# Side-chain recognition between a minibinder and a Gordonia DUF4440 protein

The target is a DUF4440 domain-containing protein from an unclassified Gordonia.

Target sequence: MLTELARREPLFHQPLTRADFLRQTADDFSETGASGQVYDREFVWSVLAERFASGEPDETGPATDLQVRELAVDTYLVTYALTQGVRRTRRATVWQRRGADWVALYHQGTVVA

Starting binder sequence: MRRLSEEEARRVRRLLREFLREARGYLNSGEISEEEYEEAVEILREIYREIMGSDEEASFDFIVREVEYEAD

The two are predicted to dock like this:
Amino acid sequence: MLTELARREPLFHQPLTRADFLRQTADDFSETGASGQVYDREFVWSVLAERFASGEPDETGPATDLQVRELAVDTYLVTYALTQGVRRTRRATVWQRRGADWVALYHQGTVVA
Amino acid sequence: MRRLSEEEARRVRRLLREFLREARGYLNSGEISEEEYEEAVEILREIYREIMGSDEEASFDFIVREVEYEAD
Repeated sequence: MLTELARREPLFHQPLTRADFLRQTADDFSETGASGQVYDREFVWSVLAERFASGEPDETGPATDLQVRELAVDTYLVTYALTQGVRRTRRATVWQRRGADWVALYHQGTVVA
Repeated sequence: MRRLSEEEARRVRRLLREFLREARGYLNSGEISEEEYEEAVEILREIYREIMGSDEEASFDFIVREVEYEAD
């Protein structure tokens, strides 16, 4: 449980195919960035596809202080700290187990003061 | 003037990303204000339009949002 979800964070920073992305996200998946901007599933994939095709390095550090809390049957909240260059944030991802798959429902970042 | 090749266009877009990443980094570190960041973006938009043509406004907008998402 914890190990399976820990492998999936930081969210989308390891390359994945479109098929894998669609399998790992809900139809209405969205992210709210540390800036307060909201990104829908379609936009997120378009950025990921460009990033993976480019092969450019990513300044995202590892997920640290990772915690998993069960919210309901098959529904989990994952929280962790993340550093991207000079910016430090806390992240939250809601995951749902659907059979053998893990599906992200929502992700949010918040700047650490 | 003459339209860029695909390879030249890709290079211009790569340079745009580099400049936008720098500007975003300054915003996130507090070295520049949101207003100063927006001014930098508008300068880059004008330059990009001159190099790529006015029919590339959508690609500029996407790259700006891409860089912002990456930093977000």

Every structure and binding outcome described here is predicted by computation rather than measured.

## Step 1: Asp72→Lys

Once Asp72→Lys is adopted, the binder is predicted to hold the target more loosely. Asp72, the binder's last residue, lies against the target's Gly33, Ser35 and Tyr39. It hydrogen-bonds with Ala34, Ser35 and Tyr39, forms a salt bridge with Arg87, and reaches Arg91 through its backbone. The lysine variant has no reliable pose, plausibly because a long cation cannot replace a short acceptor beside arginines. The starting design remains the incumbent, the best so far.

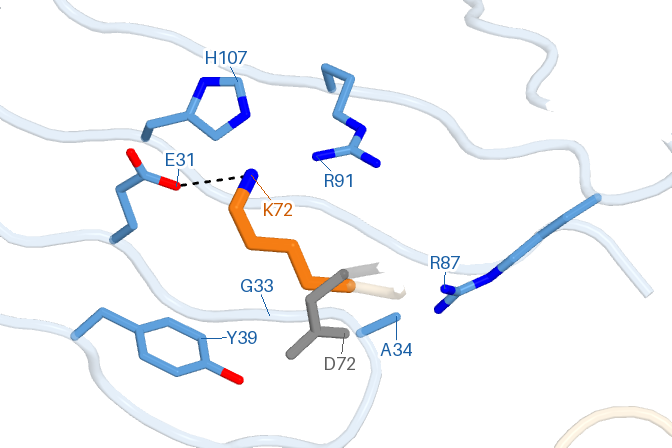
Asp72→Lys near the target's Ala34, Tyr39, Arg87 and Arg91, with the old side chain gray, the new one orange and target residues blue. Dashes in these pictures mark polar contacts in a single prediction; the description keeps to bonds found in a majority of the models.

## Step 2: Asn28→Met + Ala71→Asp + Asp72→His

This variant's predicted grip on the target is far looser than before. In the incumbent, Asn28 of the binder's first helix hydrogen-bonds to the target's Arg87, while Ala71 only grazes Gln84 and Arg87. The variant cannot be placed with confidence and is dropped. Losing Asp72 is a likely cause, though the three effects cannot be separated.

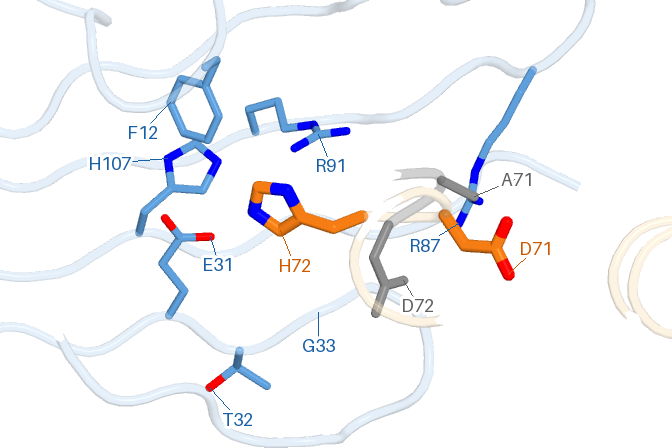
Asp72→His and Ala71→Asp, with the target's Glu31, Gly33, Arg87 and Arg91.

## Step 3: Asp72→Trp

With Asp72→Trp, the binder is likely to bind much more loosely than the incumbent, which stays. No dependable complex emerges. Tryptophan is neutral, so charge reversal is not needed to upset this site: a bulky ring probably cannot reproduce aspartate's close hydrogen bonding around the target's Ala34 and Ser35.

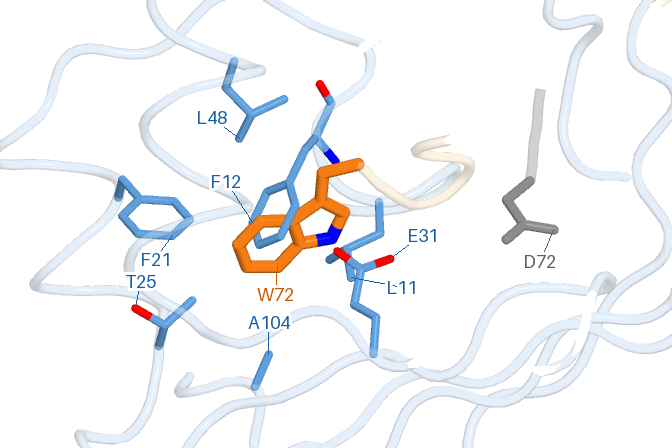
Asp72→Trp laid onto the earlier design's pose, with target residues including Phe12, Phe21, Glu31 and Leu48.

## Step 4: Arg24→Lys + Tyr69→His + Asp72→Arg

Relative to the incumbent, Arg24→Lys + Tyr69→His + Asp72→Arg gives a much poorer predicted binder. The binder's Arg24 sits near the like-charged Arg87 of the target, and lysine keeps that charge. Tyr69, in the binder's third helix, hydrogen-bonds to the target's Glu31 and rests against Tyr39, Phe43, Val44 and Val47. With two well-connected residues replaced together, the pose becomes uncertain, and neither can be blamed alone. Nothing is kept.

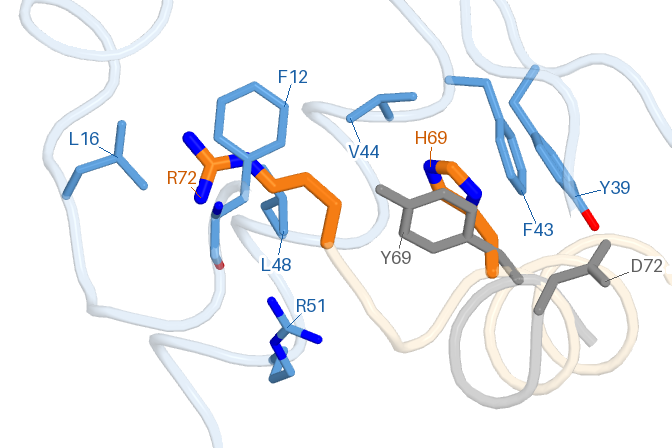
Asp72→Arg and Tyr69→His laid onto the earlier design's pose, with the target's Tyr39, Phe43, Val44 and Arg51.

## Step 5: Arg17→Leu + Tyr69→Ile + Glu70→Arg

This form of the binder is predicted to grip the target far less tightly, and it is discarded. Leucine cannot make the salt bridge from the binder's Arg17 to the target's Glu50, and isoleucine lacks Tyr69's ring and hydroxyl. Glu70 bonds to the target's Gln84 through its backbone, which any side chain could in principle allow. Without a trustworthy pose, the contribution of each is unresolved.

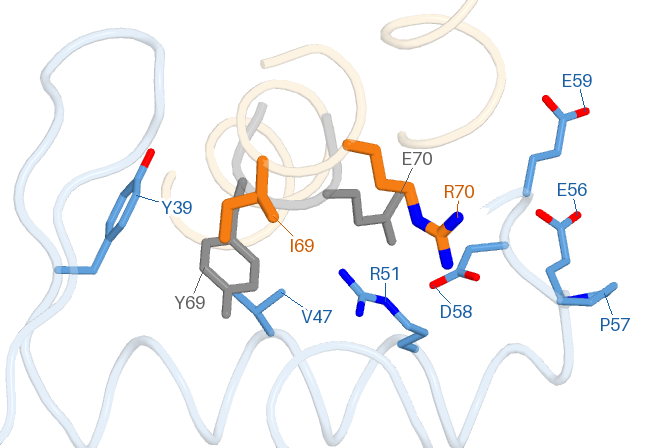
Tyr69→Ile and Glu70→Arg, with the target's Tyr39, Val47, Arg51 and Glu56.

## Step 6: Tyr69→Ile

Once Tyr69→Ile is made alone, the modelled binding is again much looser, with no convincing pose. This substitution could therefore account for the previous result by itself. Hydrophobicity seems insufficient here: tyrosine spreads a flat ring over the target's nonpolar patch and extends a hydroxyl to Glu31, whereas a short, branched side chain does neither. Tyr69 stays.

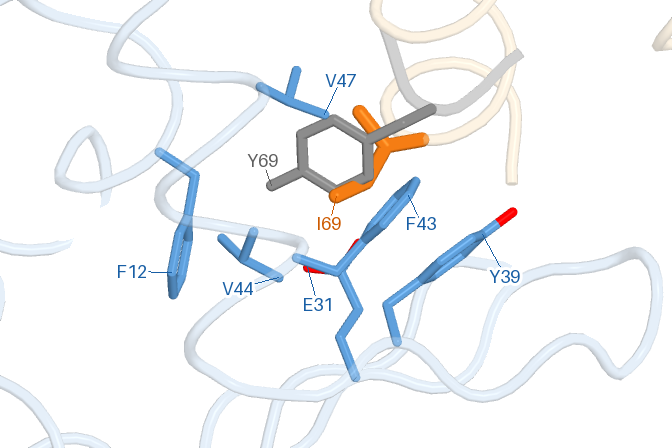
Tyr69→Ile among the target's Glu31, Tyr39, Phe43, Val44 and Val47.

## Step 7: Arg24→Asp + Asp72→Leu

The computed grip of Arg24→Asp + Asp72→Leu is far looser than the incumbent's. An acid at binder position 24 might relieve repulsion from the target's Arg87, but any benefit is hidden, as the complex no longer settles into a clear arrangement. Leucine resembles aspartate in branching yet has no side-chain acceptor, making it the likelier cause. Both are set aside.

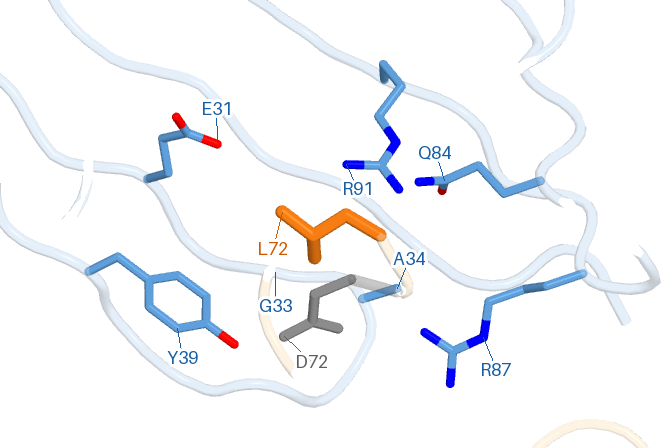
Asp72→Leu laid onto the earlier design's pose, beside the target's Ala34, Tyr39, Arg87 and Arg91.

## Step 8: Arg14→Tyr + Arg24→Asn

With Arg14→Tyr + Arg24→Asn, predicted binding is about on par with the incumbent, which is retained. Tyr14 only brushes the target's Glu56, as Arg14 did. Asn24 removes the like charge near the target's Arg87 but makes no lasting contact. Both positions appear peripheral, and that repulsion seems to cost little.

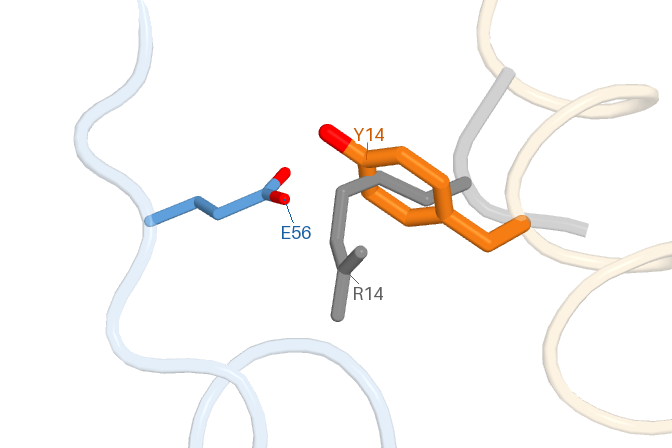
Arg14→Tyr and the target's Glu56.

## Step 9: Glu66→Met + Ala71→Leu

Relative to the incumbent, Glu66→Met + Ala71→Leu makes a better predicted binder. Glu66 lay against the target's Val47; methionine keeps that contact and extends to Glu50. A flexible, uncharged chain plausibly suits a valine flanked by an acid better than glutamate does. Leu71 gains a hydrogen bond from its backbone to the target's Arg87. The credit cannot be divided, and both enter the new incumbent.

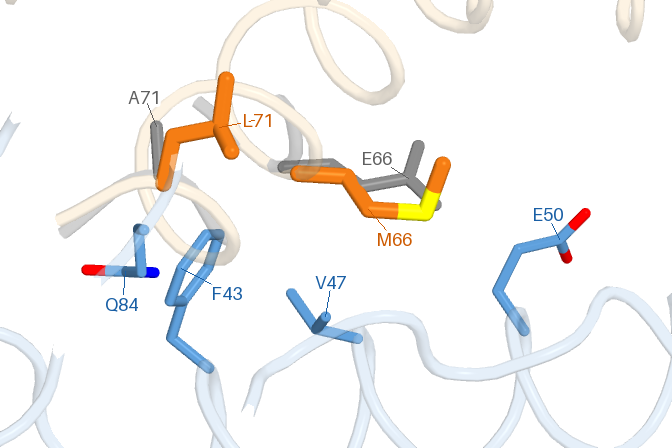
Glu66→Met and Ala71→Leu, with the target's Phe43, Val47, Glu50 and Gln84.

## Step 10: Ser59→Leu + Asp72→Asn

The Ser59→Leu + Asp72→Asn form is expected to grip the target less tightly, and is not kept. Binder position 59 has no regular target contact with either residue. Asparagine preserves the pose and the hydrogen bonds to the target's Ala34, Ser35 and Tyr39, but loses the salt bridge to Arg87, the backbone bond to Arg91 and the packing against Tyr39. This suggests that aspartate's size and polarity secure the fit while its charge adds strength, although Leu59 may contribute indirectly.

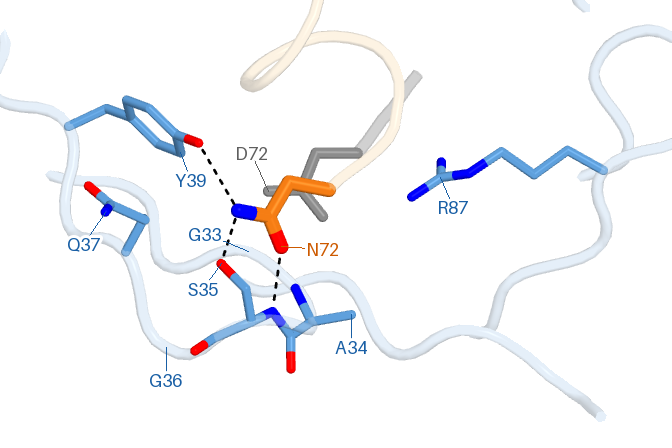
Asp72→Asn beside the target's Gly33, Ala34, Ser35, Tyr39 and Arg87.

## Step 11: Arg17→Lys + Phe62→Val + Tyr69→Ile

Once these three substitutions are adopted, predicted binding is much looser and the pose is indeterminate. In this incumbent, Arg17 pairs with the target's Glu56, and Phe62 covers Ser46, Val47 and Glu50 on a target helix. Lysine conserves charge while valine gives up a ring, but Tyr69→Ile was already damaging alone, so little is learned about either. The incumbent stands.

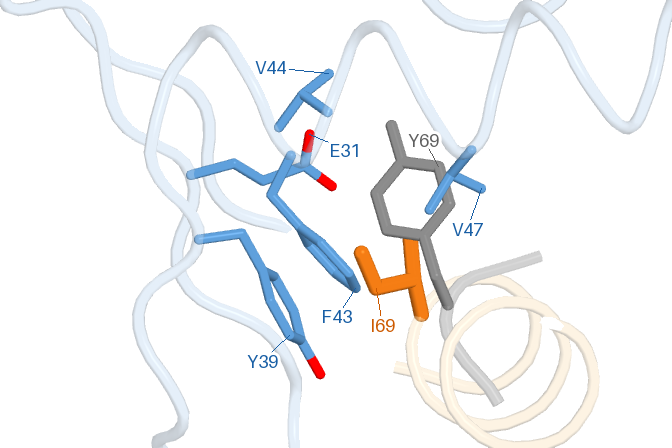
Tyr69→Ile with the target's Glu31, Tyr39, Phe43, Val44 and Val47.

## Step 12: Tyr69→Val + Asp72→Gly

This variant's modelled grip is far looser than before, and it too lacks a credible pose. Valine is too short to be likely to span the target's surface from Val47 to Glu31, and glycine offers no side chain to Ser35 or Tyr39. A backbone alone at the binder's terminus does not appear to sustain the interface once the tyrosine is also gone. Neither is carried forward.

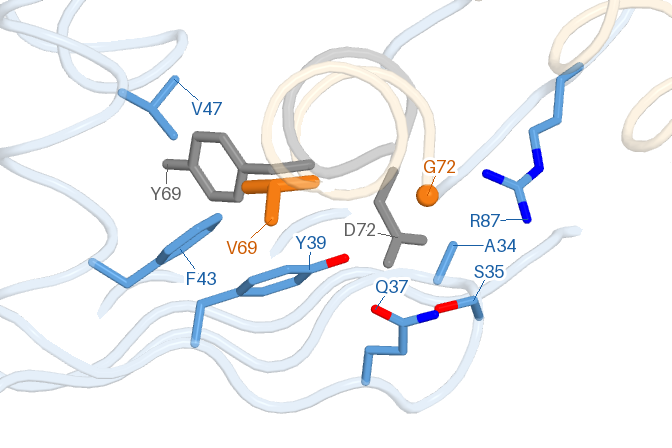
Asp72→Gly and Tyr69→Val laid onto the earlier design's pose, with the target's Ser35, Tyr39, Phe43 and Arg87.

## Step 13: Ser54→Pro + Ala58→Glu + Glu68→Arg

With Ser54→Pro + Ala58→Glu + Glu68→Arg, the binder is predicted to bind more tightly than the incumbent, and all three are kept. Glu68 only skimmed the target's Gln37 and Tyr39, whereas the longer arginine lies against Gln37. Binder positions 54, in a loop, and 58, in the third helix, make no persistent target contact before or after. They might steady the binder's fold, so the gain cannot be assigned to Arg68 alone.

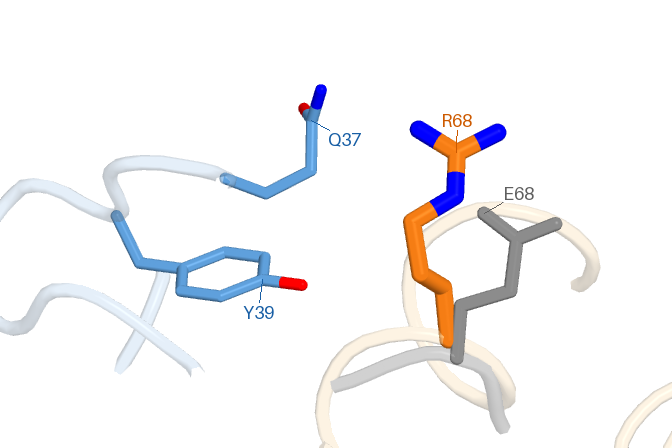
Glu68→Arg beside the target's Gln37 and Tyr39.

## Step 14: Phe62→Leu

Relative to the incumbent, Phe62→Leu makes the binder a much poorer predicted partner. Phenylalanine lies across the target's Phe43, Ser46, Val47 and Glu50, while leucine keeps no stable contact with the target. Since both are hydrophobic, the reach and broad face of the ring are probably what this helical surface requires. Phe62 is retained.

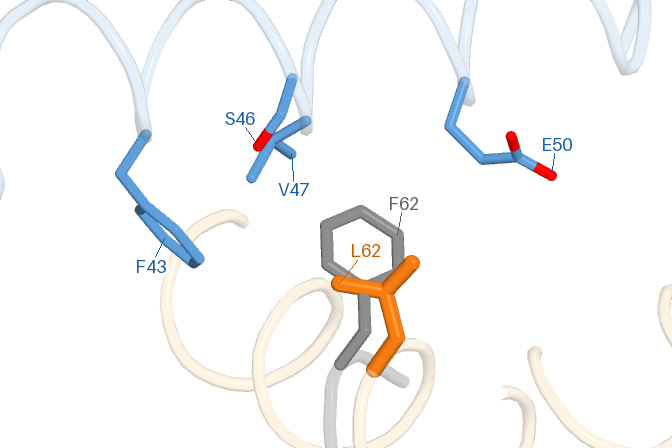
Phe62→Leu with the target's Phe43, Ser46, Val47 and Glu50.

## Step 15: Met66→Lys + Asp72→Ile

The Met66→Lys + Asp72→Ile form is computed to grip far less tightly, with no well-defined pose, and is dropped. Lysine returns a charge to the contact with the target's Val47 and Glu50. Isoleucine removes the side-chain hydrogen bonds to Ala34, Ser35 and Tyr39, which Asp72 keeps in this incumbent even though its salt bridge is no longer seen. Given the other results at position 72, the effect of Lys66 remains unknown.

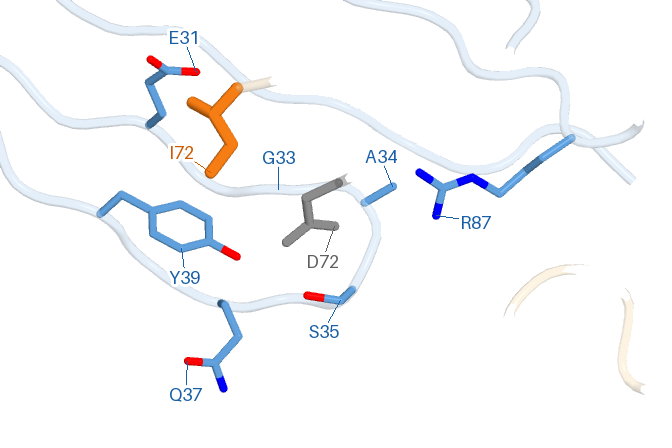
Asp72→Ile laid onto the earlier design's pose, near the target's Ala34, Ser35, Tyr39 and Arg87.

## Step 16: Glu70→Leu

Once Glu70→Leu is adopted, the binder is predicted to bind more tightly, and this variant becomes the incumbent. Glu70 had come to rest against the target's Val47. Leucine touches both Val47 and Arg51, and the binder's Met66 now reaches Arg51 as well. The gain probably comes from nonpolar packing against the valine and the hydrocarbon stem of the arginine, showing that a charged target residue need not be met with an opposite charge.

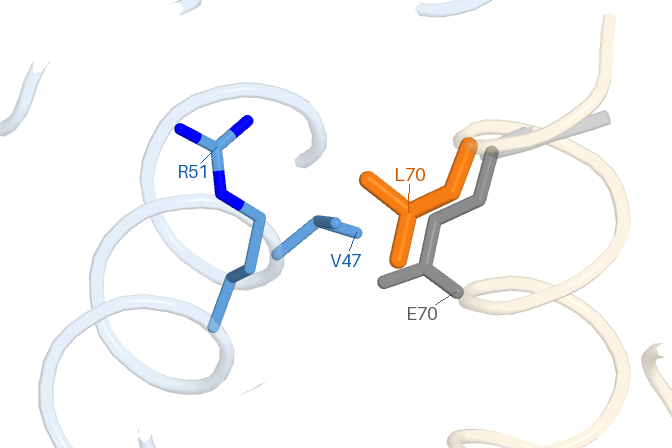
Glu70→Leu against the target's Val47 and Arg51.

## Step 17: Tyr69→Leu + Leu70→Phe

The predicted grip of Tyr69→Leu + Leu70→Phe is far looser than before, so the incumbent is unchanged. Leu69 can supply neither the hydrogen bond to the target's Glu31 nor an aromatic face, and Phe70 adds bulk where leucine met Val47 and Arg51. No pose is reliable. A ring at the neighbouring position does not appear to replace Tyr69, but Phe70 is untested alone.

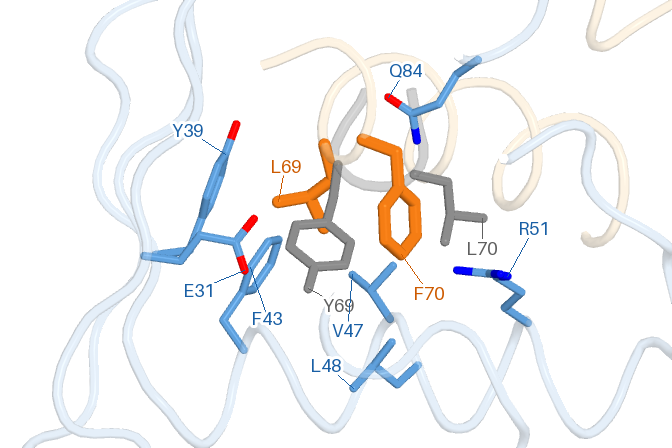
Tyr69→Leu and Leu70→Phe, with the target's Glu31, Tyr39, Val47 and Arg51.

## Step 18: Glu18→Ala + Glu22→Arg + Glu31→Leu

With Glu18→Ala + Glu22→Arg + Glu31→Leu, the binder is likely to bind about as well as the incumbent, which stays. The binder's Glu18 and Glu22 lie in its first helix, and its own Glu31 lies in a loop. None engages the target consistently before or after substitution, which may explain why a sizeable change in charge has so little effect.

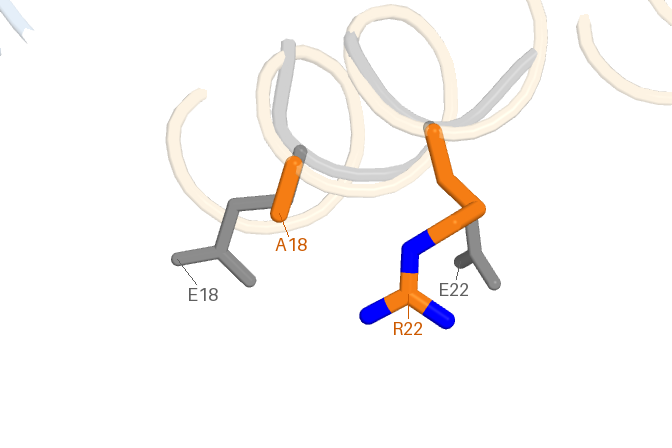
Glu18→Ala and Glu22→Arg, with no target residue close enough to be drawn.

## The final design

The best design is the incumbent from step 16, carrying Ser54→Pro + Ala58→Glu + Glu66→Met + Glu68→Arg + Glu70→Leu + Ala71→Leu. It is predicted to bind far better than the starting design, through a confidently modelled interface.

Final binder sequence: MRRLSEEEARRVRRLLREFLREARGYLNSGEISEEEYEEAVEILREIYREIMGPDEEESFDFIVRMVRYLLD

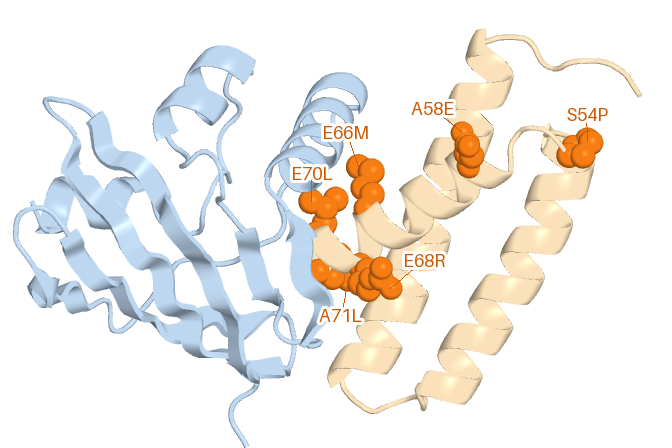
The whole final complex, with the target pale blue, the binder pale orange and side chains that differ from the start as orange spheres.

## What the target wants

The predictions favor an interface carried by the binder's third helix and terminus. Position 62 calls for phenylalanine's broad ring against the target's Phe43, Ser46, Val47 and Glu50. Position 69 calls for tyrosine, covering the neighbouring nonpolar patch while bonding to the target's Glu31. Position 72 calls for a short, acidic hydrogen-bond acceptor beside the target's Ala34, Ser35 and Tyr39, with the binder's backbone meeting Arg87 and Arg91.

Around these anchors, the models prefer nonpolar side chains to glutamate over the target's Val47 and Arg51: leucine at 70 and, on less direct evidence, methionine at 66. Leu71 and Arg68 also belong to favored combinations, though neither is tested alone. The binder's Arg17 and Arg21 add salt bridges to the target's acidic Glu50 and Glu56 region, of undetermined individual value.

The predictions argue against trading the rings at 62 or 69 for aliphatic side chains, and against bulky, nonpolar or positive residues at 72, where even asparagine appears to fall short. The changes tried at binder positions 14, 18, 22 and 31, and asparagine at 24, appear tolerated but bring no predicted gain.